# Mutational analysis of a minibinder against TrbH

The target was the bacterial conjugal transfer protein TrbH.

Target sequence: MYKKVMLLMVSLAALSGCTSNGGYGNYAAAPVHLNQKMAQDTVAQLLTLYPPAQTHLCLKQPIQDTYGATLVVALRAKGYSLMEYTTPKRTRRPQASVVAAAPHPDLRYLDLHYIVDAPKSTDLYRVTLQIGNQSISRVFTLTPEGKLYPASAWIRKE

Starting minibinder sequence: SDEDDEYFEELEKLYELAKKDPNKRKEFLKFLEKIVKKFKKKPEEIVGFLTLIEDKDDGNDKKFKKKVIKIFEKYVKDNDDIQYLINKLKNQ

Predicted complex (target, then binder):
């Protein structure tokens, strides 16, 4: 179920280019500020793992939430090159299309997905990123005062 | 940080009041301009302010909404990601 299902989904994504959306997204009903903080914490972790000047990210899901919007903006502000899943018609400076972007030999090209969820009957929020062949995740808890606090270290899985 | 949390909390409070009471709108707009100017070099913070307003907007006062948009455009119009979010708010 594990690697065989992942392989089939990867194969379908390759046939469709960058248009795969296999259940990724934000399924937590967290307030805007908490999604913003989780996204900022995610970028802080990515900076320790992937140098911005050497990394090109291809986000493989649409952005429909504050976590995703903050993630993309913060990644670009830190110097990452990033291609979004859908090029909005309203962008005055459209990002380079996948077709127009020639591979640069010094760049590391990584597909990016995220899941944000909140296990039921808990005050926990979980962020999971798939980046290249890696998966990283962190659990956050909400204090009684309404502050977001990391409940775990970032966990890496291969 | 705690300072960023304080600005976000105050913005939410003032926005909810301004939606209910037109006499509170000037105070909200003054505060909004202060924080947008303060954070204009931190687009990840501007995203939070924009998406908070988008999430809480009830569509009842287009003139007030135009004043809000004008403040963002004054200080952060040169960022394409932010301009996309401003346009989303305009068309809501």

All structures and effects on binding described here were predicted computationally, and none was measured in the laboratory.

## The helical framework and the rim of the interface

The first candidate, Lys65 to Leu, was annotated in the prediction as affinity-lowering. Position 65 lay in helix 4 of the binder, where neither side chain made a lasting contact with TrbH, so the interface offered no explanation. Trading a charged side chain for a hydrophobic one may have suited the binder's own fold less well. The starting design remained the parent sequence, the best design so far and the basis for the next mutation.

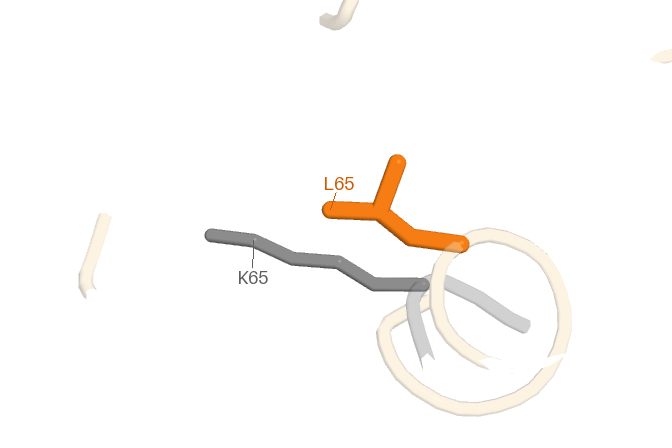
Lys65 to Leu is shown with the old side chain in gray and the new one in orange, while target residues, blue in these close-ups, are here too distant to be drawn. Only one of the repeated predictions is pictured each time, with dashes for its possible hydrogen bonds; only those that persist from model to model count as bonds in the text.

Leu50 to Ile and Tyr84 to Arg were computed together against the parent sequence, and the outcome was positive for binding. Position 50, in helix 3, had no stable contact with the target before or after. In helix 5, Tyr84 had only grazed target Thr91, whereas the long, positively charged arginine formed a salt bridge with target Glu84. Although this was the visible change at the interface, its contribution could not be separated from that of Ile50. Both mutations were carried forward.

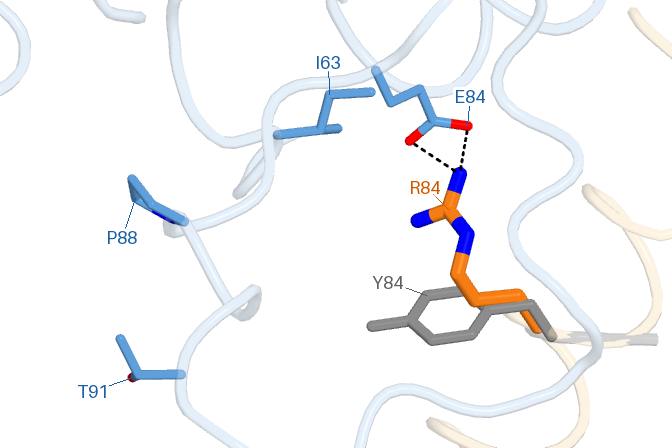
Tyr84 to Arg is shown with target Ile63, Glu84, Pro88 and Thr91.

Glu54 to Leu in helix 3, combined with Lys67 to Glu in helix 4, was predicted to strongly disfavor binding. Neither position engaged TrbH in either form. Elsewhere, binder Asp5 lost its hydrogen bond to target His33 and binder Glu45 lost its hydrogen bond to target Gln36, which now lay against binder Phe8. The mutations may therefore have acted indirectly, by altering how the helices were presented to the target. The pair was discarded.

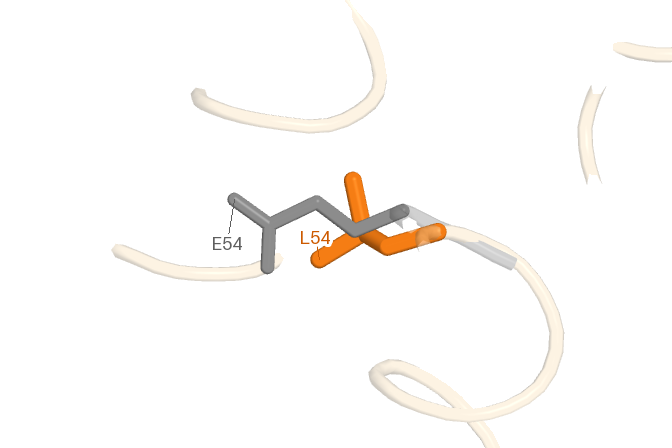
Glu54 to Leu is shown, with no target residue near enough to appear.

## Acidic contacts and the surrounding scaffold

The predicted effect of Asp55 to Glu on binding was neutral. This helix 3 residue rested against target Val32, and glutamate did the same. The mutation kept the negative charge and added a methylene group, which apparently gained little beside a small hydrophobic side chain. The parent sequence retained Asp55.

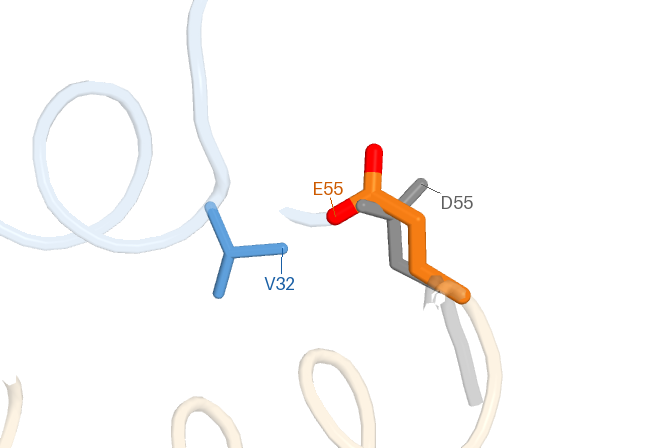
Asp55 to Glu is shown beside target Val32.

Predicted affinity for the Asp81 to Gly candidate went down. From helix 5, Asp81 had packed against target Val73 and Arg76 and formed a salt bridge with the arginine, despite lying near the like charge of target Glu84. Glycine, which has no side chain, kept only a marginal contact with Val73. The lost packing and charge pairing probably outweighed any relief from repulsion, and glycine also tends to destabilize helices. The mutation was not retained.

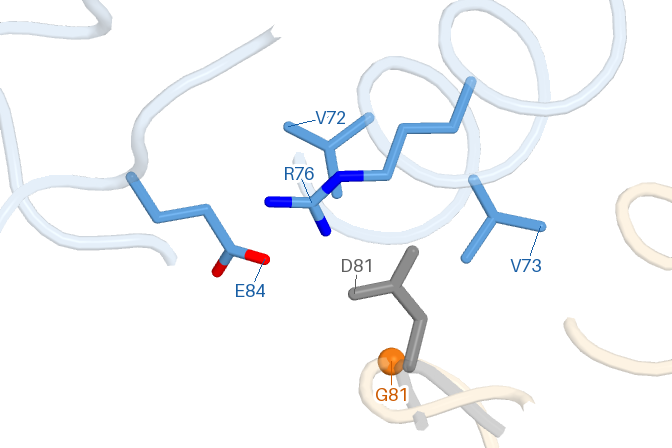
Asp81 to Gly is shown with target Val72, Val73, Arg76 and Glu84.

The Asp5 to Asn candidate was classed by the prediction as sharply affinity-lowering. In helix 1, Asp5 had packed against target His33, hydrogen-bonded to it and formed a salt bridge with target Lys37. Asparagine merely brushed these residues. Packing was also lost between binder Glu44 and target Ala74 and between binder Asp55 and target Val32, although binder Phe8 gained contact with target Gln36. Because asparagine is nearly the same size as aspartate but uncharged, the result suggested that the carboxylate itself mattered. Asp5 was kept.

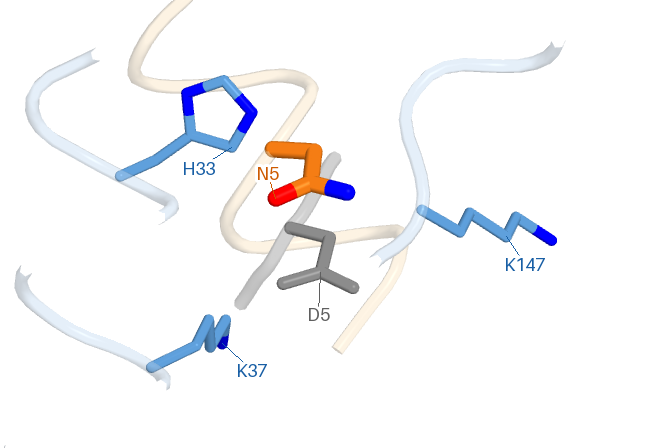
Asp5 to Asn is shown with target His33, Lys37 and Lys147.

When Lys41 to Asp and Asn60 to Lys were computed against the parent sequence, the outcome was essentially flat for binding. Both positions lay in binder loops and had no persistent contact with TrbH before or after mutation. The charge changes were presumably too remote to matter, although opposing effects could have cancelled. The parent sequence was unchanged.

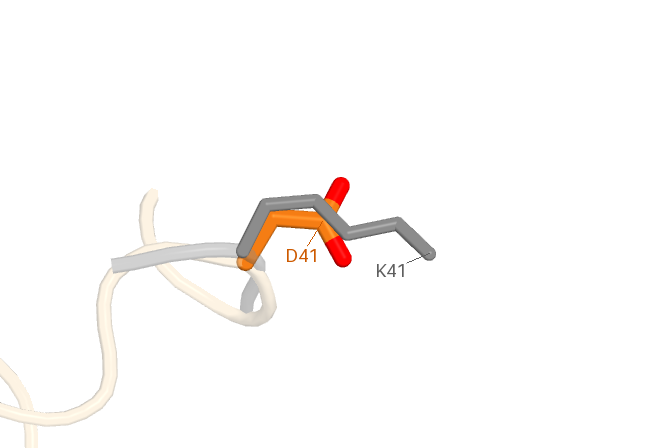
Lys41 to Asp is shown, with no target residue within drawing distance.

Phe49 to Tyr together with Asp55 to Glu, both in helix 3, favored binding in the prediction. Neither aromatic residue at position 49 held a contact with the target, and Glu55 touched target Val32 more lightly than the aspartate had. Binder Glu45 also lost hydrogen bonds to target Gln36 and Gln40, so the contacts did not account for the improvement. Since Asp55 to Glu alone had been neutral in the same parent sequence, the gain appeared to require Tyr49, acting either alone or with Glu55. Both mutations entered the parent sequence.

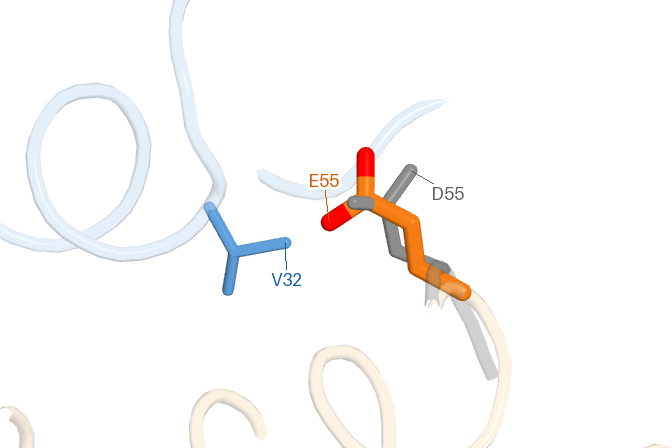
Asp55 to Glu is shown in this paired candidate with target Val32.

## Helix 1 and the patch around target His33

The modelled effect of Phe8 to Asn on binding was strongly negative. The phenyl ring, projecting from helix 1, had covered target Val32 and His33. Asparagine stayed against His33 and hydrogen-bonded to target Gln36, but no longer reached Val32, and binder Asp5 lost both its packing and its hydrogen bond with His33. A hydrogen bond from binder Glu45 to target Gln40 and packing of binder Leu52 against Val32 did not compensate. A small polar amide seemed a poor substitute for a broad nonpolar ring, and the mutation was rejected.

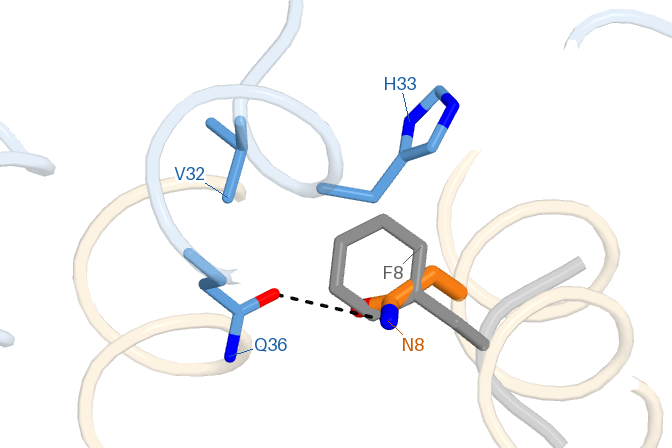
Phe8 to Asn is shown with target Val32, His33 and Gln36.

Predicted affinity for the candidate combining Phe8 to Leu with Asp81 to His fell steeply. Leucine still lay against target Val32 and His33. His81 contacted target Ile63 and Val73 and hydrogen-bonded to target Glu84, but the salt bridge to target Arg76 was gone. Binder Asp5 again lost its hydrogen bond to His33, binder Glu44 parted from target Gln40, and binder Glu45 exchanged a backbone hydrogen bond to target Gln36 for a hydrogen bond to Gln40. The missing ring, the missing charge or both could have been responsible, and neither mutation was kept.

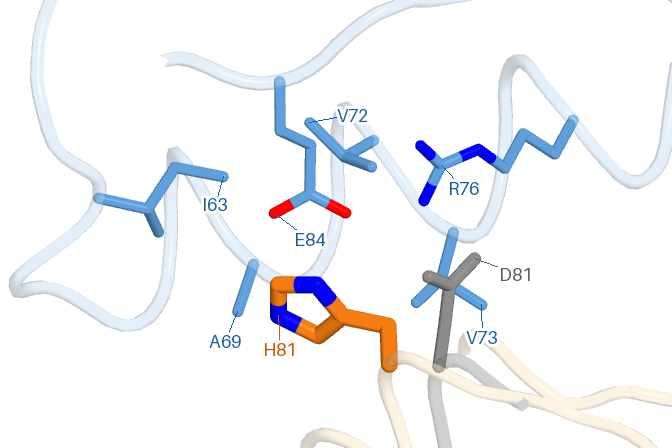
Asp81 to His is shown with target Ile63, Ala69, Val72, Val73, Arg76 and Glu84.

The candidate pairing Ser1 to Glu with Phe8 to Asn was annotated as strongly affinity-lowering in the model. At the binder's amino terminus, glutamate only skimmed target Lys37, as serine had, and formed no salt bridge. Asn8 again gave up target Val32 and bonded to target Gln36. Binder Asp5 lost its hydrogen bond to target His33, while binder Glu44 and Glu45 lost contacts with target Gln40 and Gln36, respectively. Phe8 to Asn alone had been enough for a large predicted loss, and Glu1 did not rescue it. The parent sequence stood.

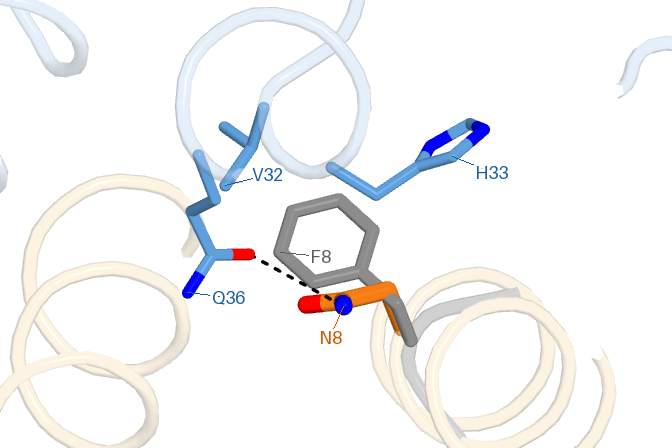
Phe8 to Asn is shown with target Val32, His33 and Gln36, the old binder being laid onto the new pose.

Asp5 to Tyr and Pro43 to Thr, computed against the parent sequence, were markedly negative for binding. Tyrosine kept packing against target His33 but lost the hydrogen bond to it and the salt bridge to target Lys37. In helix 3, Pro43 had fitted against target Val73 and Ala77, whereas the more polar threonine scarcely reached Val73. Other contacts shifted as well: binder Glu44 and Val47 left target Ala74 and Thr70, respectively, while binder Leu52 and Leu85 met target Val32 and Ala69. The result agreed with a need for charge at position 5, although the proline's share was not isolated. Both mutations were dropped.

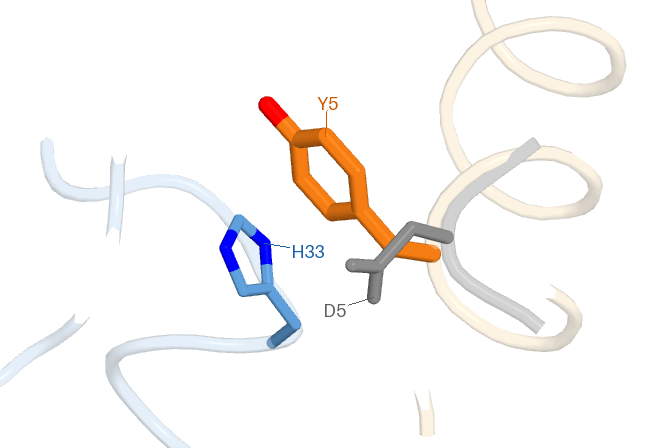
Asp5 to Tyr is shown with target His33, the old binder being superimposed on the new pose.

## The margins of helices 1 and 5

Arg84 to Tyr, which restored the starting residue in helix 5, was predicted to favor binding. The arginine had paired with target Glu84 but also lay near the positive charge of target Arg76. Tyrosine gave up both interactions and only lightly touched target Arg90 and Arg93. In helix 3, a backbone hydrogen bond to target Gln36 passed from binder Glu44 to Gly48, and target Gln40 lost its packing with Glu44 but gained a hydrogen bond from binder Glu45.

Relief of repulsion or the reseating of helix 3 may have outweighed the salt bridge. The earlier gain that accompanied Arg84 might thus have come from Ile50, although the sequence had since changed at other positions. Tyr84 was carried forward.

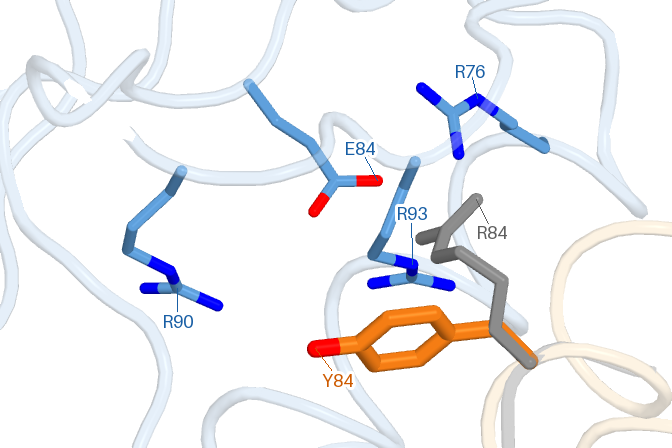
Arg84 to Tyr is shown with target Arg76, Glu84, Arg90 and Arg93.

The computed effect of Glu10 to Lys on binding was negative. Neither residue at this helix 1 position made a sustained contact with TrbH, and new packing between binder Thr51 and target Val32 did not explain the decline. One possibility was that the charge reversal made helix 1 less complementary to target Lys37 and Lys147. Glu10 was retained.

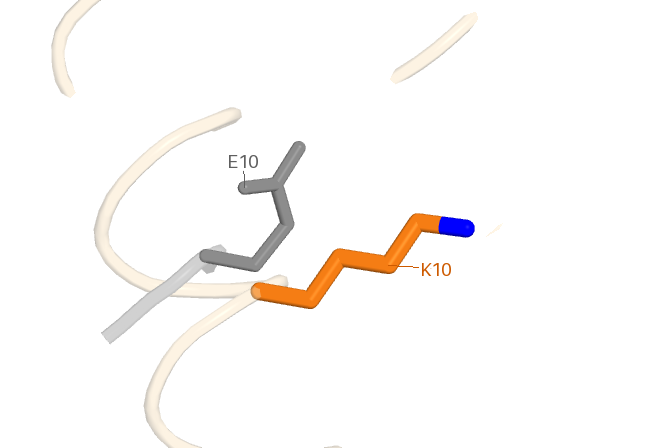
Glu10 to Lys is shown, with no target residue close enough to be included.

Predicted affinity for the candidate carrying Asp2 to Ala and Leu85 to Glu dropped substantially. Position 2, in helix 1, made only glancing contact with target Lys147 in either form. In helix 5, Leu85 had no steady partner on the target, and glutamate just reached target Ala69. The backbone hydrogen bond to target Gln36 moved back from binder Gly48 to Glu44, and binder Leu52 met target Val32. Removing an acid near a lysine and placing one beside a nonpolar residue were both plausible costs, but they could not be distinguished. The candidate was set aside.

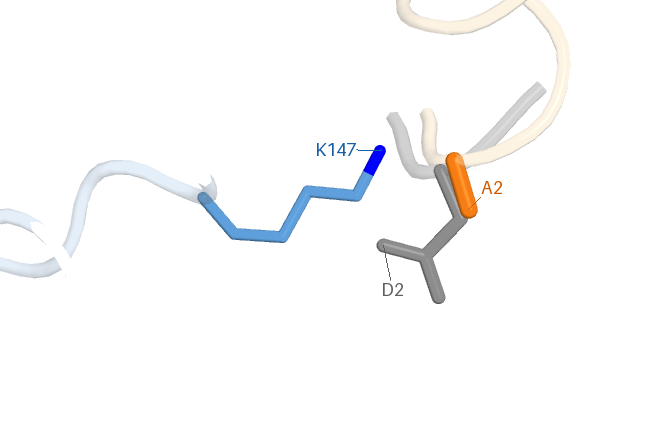
Asp2 to Ala is shown with target Lys147.

The Val76 to Phe candidate was annotated in the prediction as affinity-enhancing. This binder loop residue made no stable contact with the target in either form, but in the adjoining helix 5, Ile82 now packed against target Val73 and Leu85 against target Ala69. The larger ring may have altered packing within the binder and so brought helix 5 onto this hydrophobic surface. The mutation was adopted.

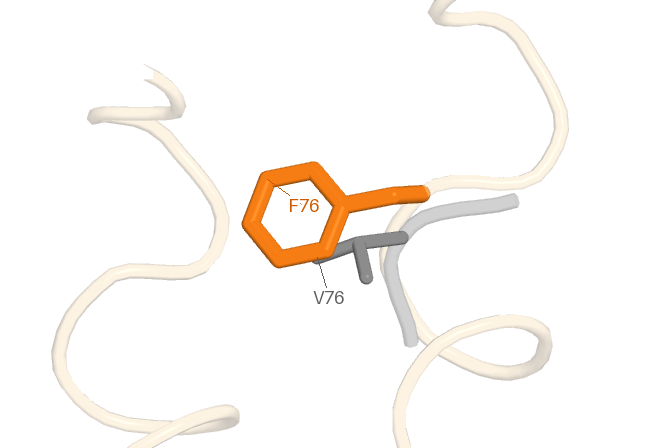
Val76 to Phe is shown, with no target residue in drawing range.

## The interface as a whole

The best design carried Phe49 to Tyr, Leu50 to Ile, Asp55 to Glu and Val76 to Phe. It was predicted to bind far better than the starting design, and its interface was modelled with confidence.

Final sequence: SDEDDEYFEELEKLYELAKKDPNKRKEFLKFLEKIVKKFKKKPEEIVGYITLIEEKDDGNDKKFKKKVIKIFEKYFKDNDDIQYLINKLKNQ

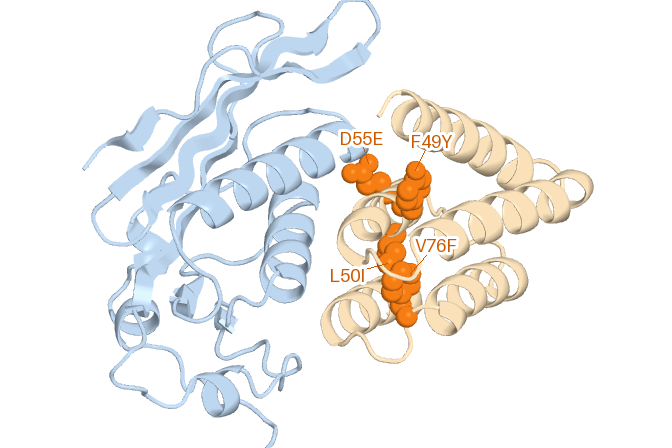
The whole final complex is shown with the target in pale blue, the binder in pale orange and the side chains that differ from the start as orange spheres.

The predictions favored a binder that met the basic residues of TrbH with acidic side chains. In the final model, binder Asp5 paired with target Lys37, binder Asp81 with target Arg76, and binder Asp2 with target Lys147; single mutations supported the importance of Asp5 and Asp81. The predictions also favored an aromatic ring at binder position 8, against target His33.

The target helix bearing Ala69, Thr70 and Val73 was best matched by the nonpolar side chains of binder Pro43, Val47, Ile82 and Leu85, with binder Glu44 resting against target Ala74. Hydrogen bonds further held helix 3, linking binder Glu45 and Gly48 to target Gln36 through the backbone, Glu45 to target Gln40, and binder Thr51 to target Thr66.

The predictions disfavored removing the charge at binder positions 5 or 81, replacing Phe8 with a small polar residue, and introducing Lys10 or Leu65. A new hydrogen bond or salt bridge was no assurance of a gain, particularly with a like charge nearby. None of the retained mutations made a steady target contact in the final model, so the favored course was to preserve the existing anchors and adjust the residues that probably positioned them.